# Mutating a minibinder against a Chloroflexota response regulator

The target is a response regulator, or possibly one domain of it, from unclassified Chloroflexota.

Target sequence: MGARHVPLHALHERAGLPPSSGSPFRRVKRVLVAEDDPDTATAIKEALEEHLPITVDHVTNGALVLDHISALETDPDLVILDVSMPGLNGIDVFDLLRASASFIHVPVLFLTATPDRAEQASARFGTSSVMAKPFDCDALVRRVDDLLARATRVA

Starting binder: MKAEEWEEILIYLFRLVIQNPGNIEFIKAVIRILERFKEENRGDPELVKLFRAFYEVFEEILKEEQQ

Co-folded model of the target and the binder:
């Protein structure tokens, strides 16, 4: 029951408004960020929402990711996972998502603070799925935009 | 991290496992995660005991699902 939020498009539907108050040609995409550092999470949310027509949700630890996704009306279009979260780290969350039949196709971007973890993640997941912290905001926006475009073409 | 915070994660994983009966791959992923938790915290006997208790529960569920 807890912190389930009504997504913006569901609110529009209940009020008799069309989905998305911006463009009638595009559905607002949703990105979920799992990041335990609130300053980093805020920076990601602000950079992405300022430059892309998306909604960014944030959870503070890996254990909240699957519960959050299950509460949404539609799966997120991208999940951004901090590899260095305490407890369930970003790799753990990825493994759980891929073991879940409902979420096996949700795209993931890993954030990592260390060269060793970046190298290991890139070797396993591809360099386009990994970004180092601290990140350049323009680079983050471009990477997320590219990943969202790829996810739309998968049918 | 404190034992209480670890407990919250483990209880959450348990809830996910029991709410998705028959998902053997999910249970296996959880068991691998617990093995890492134990290894990384082997210097903390209280945490090792906590992880072992949940590990045994998940292993039991896995065995039942594989039969």

All structures and outcomes below are computed predictions, and real binding may differ.

## L13A, E25D and F26Y

This candidate ranks far worse than the starting design and is discarded. In the starting binder, L13 rests against target L88, F26 meets target L66, L96 and A99, and E25 grazes A99. The candidate cannot be placed reliably, but shrinking one hydrophobic side chain and adding a hydroxyl to another plausibly spoils the fit.

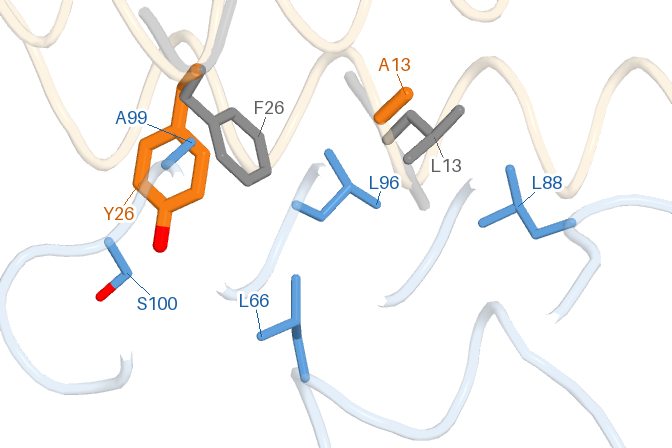
F26Y and L13A near target L66, L88, L96 and A99, with old side chains gray, new ones orange and target residues blue. Dashes in these pictures mark polar contacts in a single prediction; the text counts only contacts that most of the models share.

## A29V

With A29V the modelled interface improves, making this the best design so far. Alanine in the binder's second helix hardly reaches target D95, L96 and A99. Valine sits against D95 and L96, its extra methyl groups probably filling spare space.

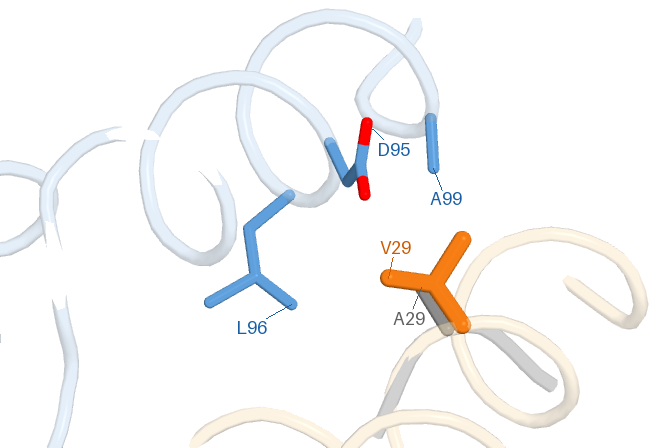
A29V beside target D95, L96 and A99.

## L16A, N23K and R36T

These mutations give a poorer predicted binder and are dropped. The binder loses L16's contact with target L66, N23's hydrogen bond to the target A99 backbone, and R36's salt bridge with target D92. The three losses cannot be weighed separately.

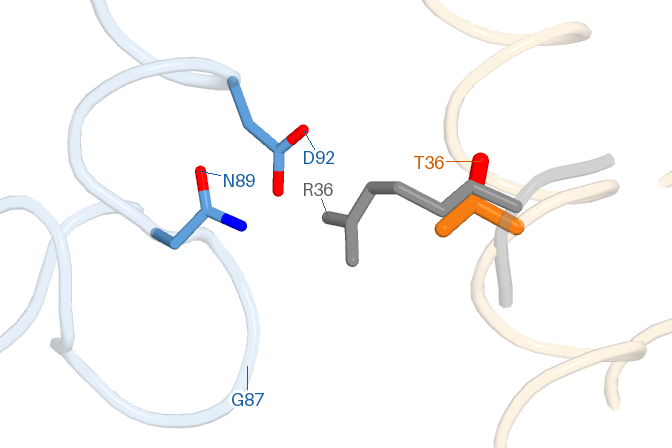
R36T near target G87, N89 and D92.

## R36P

Proline here ranks far worse, so arginine stays. The salt bridge to target D92 disappears, as does binder F37's contact with target G87. Lacking a backbone NH, proline may also distort the second helix.

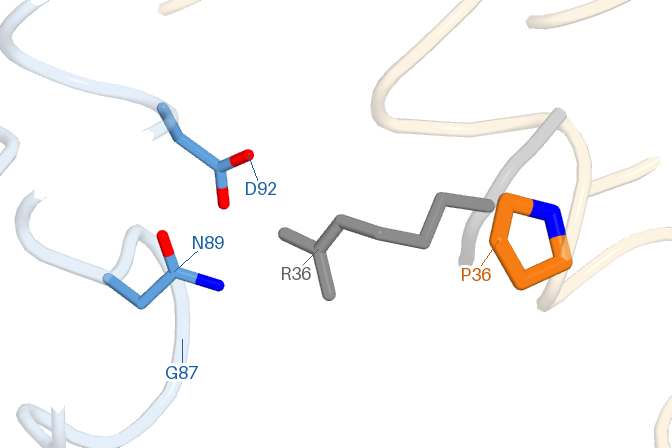
R36P near target G87, N89 and D92.

## L16V, F26S and V29D

The candidate is expected to be a much weaker binder and is set aside. The original side chains cover target L66, D95, L96 and A99. No trustworthy pose emerges, though serine removes an aromatic surface and aspartate could be repelled by target D95.

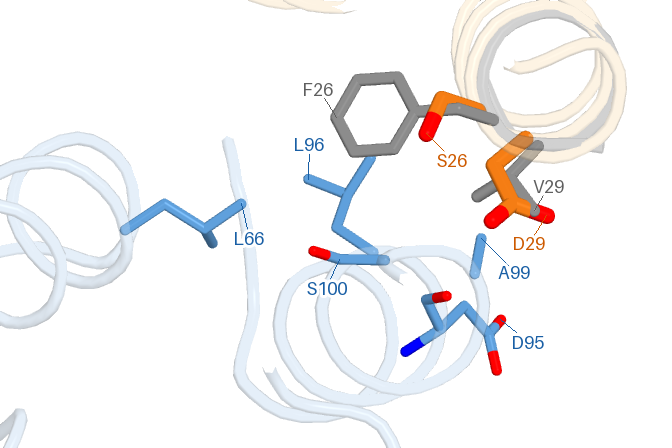
F26S and V29D, laid onto the earlier design's pose, near target L66, D95, L96 and A99.

## R36W

This mutation also ranks far worse and is rejected. Tryptophan cannot replace the salt bridge to target D92, and the binder's placement becomes uncertain. Together with proline, it suggests that this site needs arginine's charge and flexible reach.

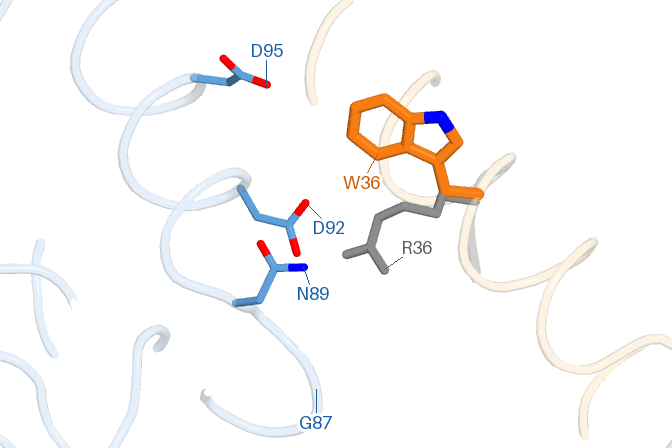
R36W, laid onto the earlier design's pose, near target N89, D92 and D95.

## I9S, Y12F and N23Q

The modelled interface deteriorates, and the mutations are dropped. Binder I9 touches target G87, whereas serine only skims N61 and A63. F12 lies against target A63, L64 and D67, giving up tyrosine's L88 contact and hydrogen bond to the A63 backbone. Q23 loses the bond to target A99.

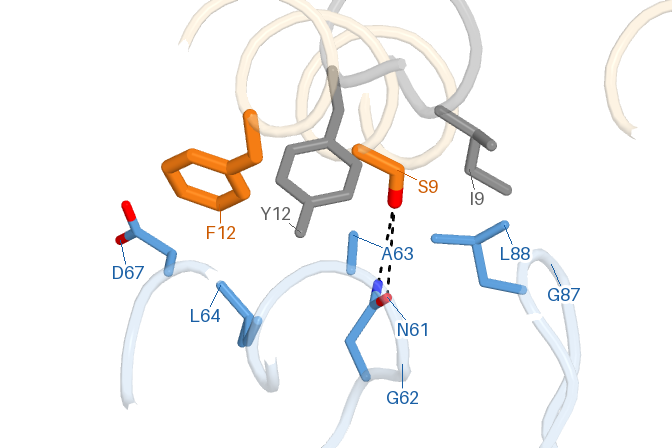
Y12F and I9S near target N61, A63, L64, D67, G87 and L88.

## N23D, E25K and I33V

A far poorer predicted binder results, leaving the A29V design in place. Binder I33 spans target L88, D92 and L96, but the shorter valine reaches only D92. D23 loses the hydrogen bond to target A99, although K25 gains contact there. Binder I9 and Y12 also lose contacts, so the disturbance extends to the first helix.

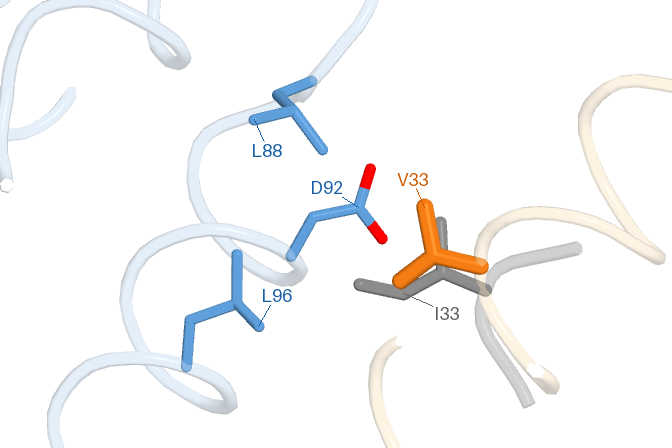
I33V beside target L88, D92 and L96.

## L13F and F37L

This pair ranks worse and is not kept. F13 adds target L96 to the existing L88 contact, and L37 still meets target G87. However, binder M1, I9 and Y12 rearrange their contacts, and Y12 loses its hydrogen bond to target A63. The larger ring may displace the first helix.

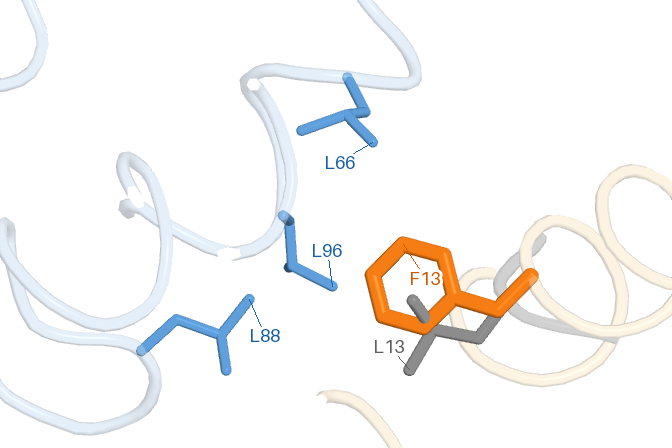
L13F near target L66, L88 and L96, with the old binder laid onto the new pose.

## I9T, Y12I and L16A

The candidate is expected to be a stronger binder and becomes the best design so far. Binder position 9 moves from target G87 to A63 and L88. I12 touches target A63 and D67 without tyrosine's hydrogen bond, while A16 only brushes target L66. Smaller side chains may seat the first helix more comfortably, though no single mutation can be credited. L16A also appeared in a poorer candidate, so its companions matter.

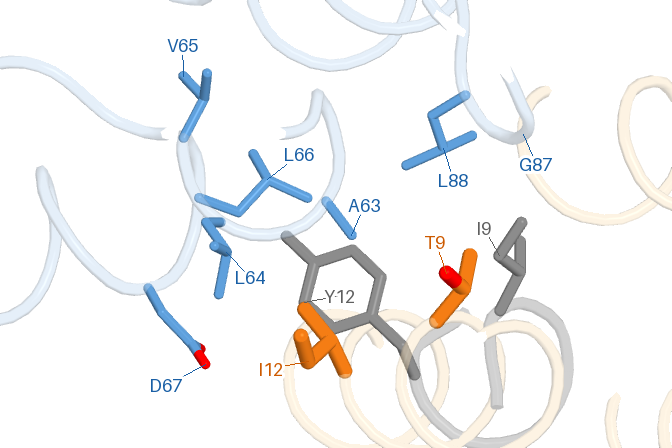
Y12I and I9T near target A63, L66, D67, G87 and L88.

## M1E, E25K and V29A

These mutations rank far worse and are discarded. Glutamate gives up binder M1's contacts with target P86 and G87, and A29 withdraws from target D95 and L96. K25 gains contact with target A99, but reversing the favorable A29V probably contributes to the decline.

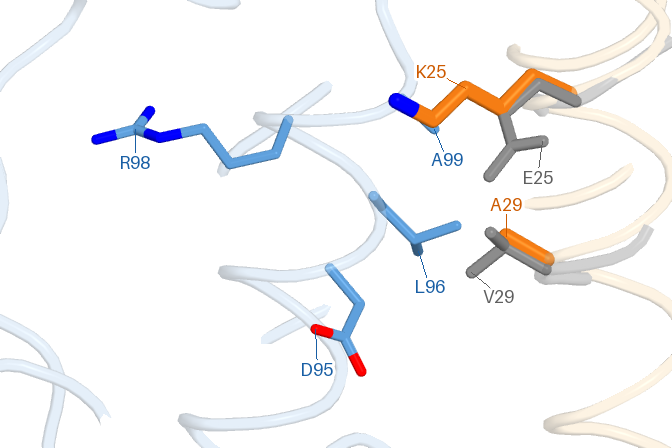
V29A and E25K near target D95, L96, R98 and A99.

## R15K and N20E

The result is a better predicted binder, and both mutations are carried forward. K15 preserves arginine's salt bridge with target D67. In the binder's loop, N20 hardly meets target S100, whereas the longer glutamate lies against it and hydrogen bonds to both S100 and the A101 backbone. These bonds are the likelier explanation, although the mutations are not tested apart.

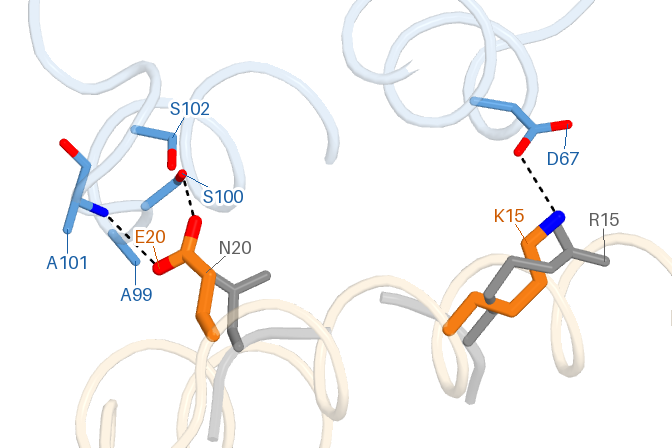
N20E and R15K near target D67, S100 and A101.

## E20A, E25L and I33A

The modelled interface deteriorates sharply, so the best design so far stands. A20 forfeits the hydrogen bonds to target S100 and A101, and A33 retreats from target L88, D92 and L96. New contacts, between binder L25 and target A99 and between binder T9 and target N61, do not compensate.

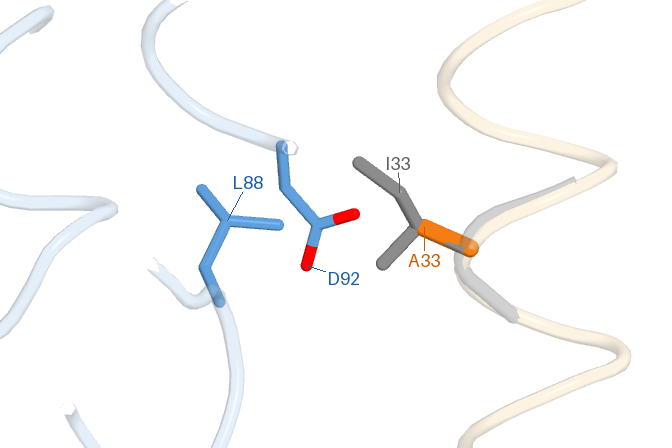
I33A near target L88 and D92, with the old binder laid onto the new pose.

## V29E, R32L and I33F

This candidate ranks far worse and is dropped. E29 still touches target L96 but brings negative charge close to D95, a likely penalty. F33 keeps isoleucine's partners, and position 32 has no stable contact in either form. Binder E20 also loses its bond to the target A101 backbone.

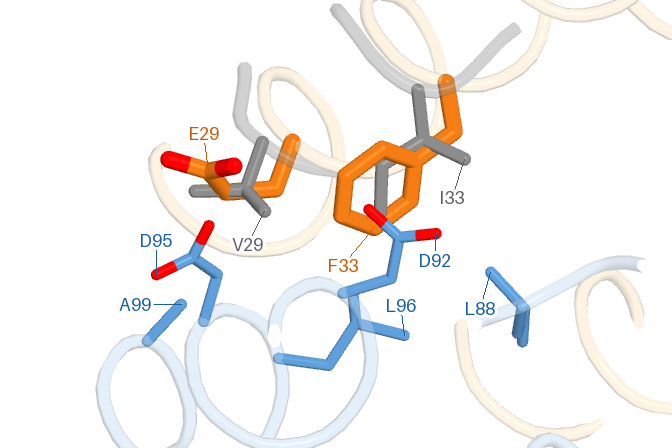
I33F and V29E near target L88, D92, D95 and L96.

## E25A, R32K and R42K

The ranking is essentially unchanged, and the mutations are not adopted. Binder position 25 only grazes target A99 before and after, while positions 32 and 42 make no lasting target contact. Little at the interface changes.

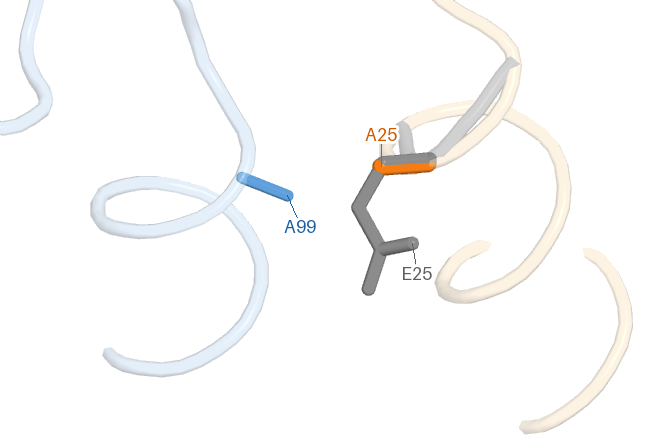
E25A beside target A99.

## K15A and E20I

The pair is expected to give a weaker binder and is rejected. Alanine removes the salt bridge to target D67, and isoleucine cannot make glutamate's hydrogen bonds to target S100 and A101. Binder T9 also slips from target A63 and L88 toward N61.

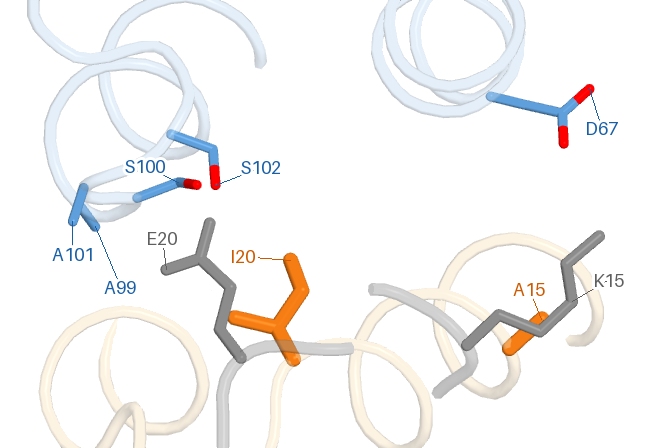
E20I and K15A near target D67, S100 and A101.

## I12T, F26R and R36E

This is a much poorer predicted binder, and it is discarded. E36 turns the salt bridge with target D92 into a meeting of like charges. T12 loses contact with target D67, and R26 trades phenylalanine's nonpolar contact with target L96 for a backbone hydrogen bond. A new salt bridge from binder R32 to target D95 does not rescue the candidate.

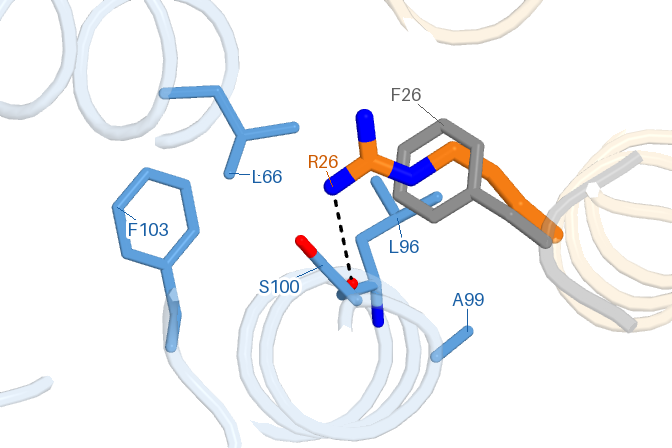
F26R near target L96, A99 and S100.

## Q19E and F37I

The candidate ranks about the same and does not replace the best design so far. Either residue at binder position 19 only skims target S70. I37 largely gives up phenylalanine's contacts with target G87 and L88, and binder I33 loses L88, while binder L13 gains target L96. The contacts do not clearly explain why this costs so little.

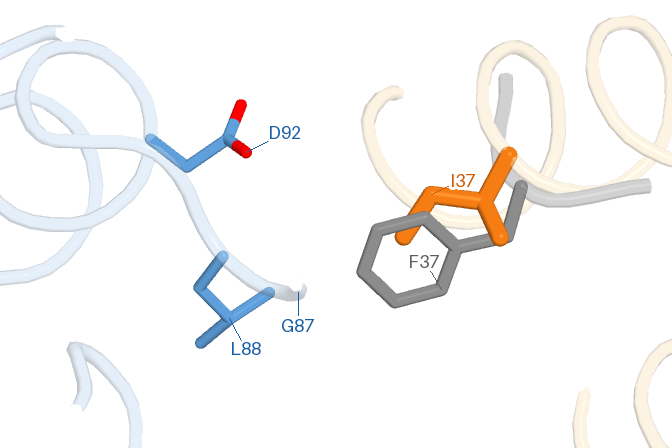
F37I near target G87, L88 and D92.

## The final design

The best design overall carries I9T, Y12I, R15K, L16A, N20E and A29V. It ranks far better than the starting binder, and its interface is predicted with confidence.

Final binder: MKAEEWEETLIILFKAVIQEPGNIEFIKVVIRILERFKEENRGDPELVKLFRAFYEVFEEILKEEQQ

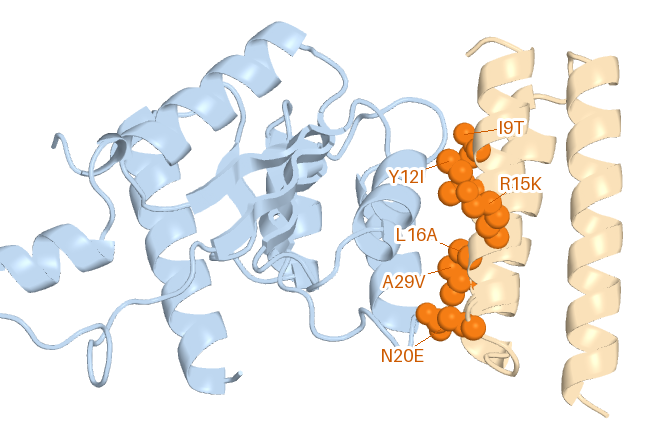
The final complex, with the target pale blue, the binder pale orange and side chains that differ from the start as orange spheres.

## What this target wants from a binder

The predictions favor a hydrophobic center flanked by polar contacts. Binder F26, V29 and I33 cover the target surface around L88, L96 and A99. Valine outperforms alanine at 29, and every candidate replacing F26 or I33 ranks far worse, though always alongside other mutations. Binder M1, W6 and F37 meet the target's P86–L88 loop, with position 37 showing some tolerance. Near target A63 and L66, the compact combination of T9, I12 and A16 is preferred.

Around this center, the predictions favor arginine at binder position 36 for target D92 and a positive side chain at 15 for target D67. In the binder's loop, E20 and N23 supply hydrogen bonds to target A99–A101.

The changes to avoid are proline or tryptophan at 36, acidic side chains facing target D92 or D95, smaller or polar replacements in the hydrophobic center, and loss of the loop's hydrogen bonds. Binder positions 19, 25, 32 and 42 appear tolerant of the mild substitutions tried.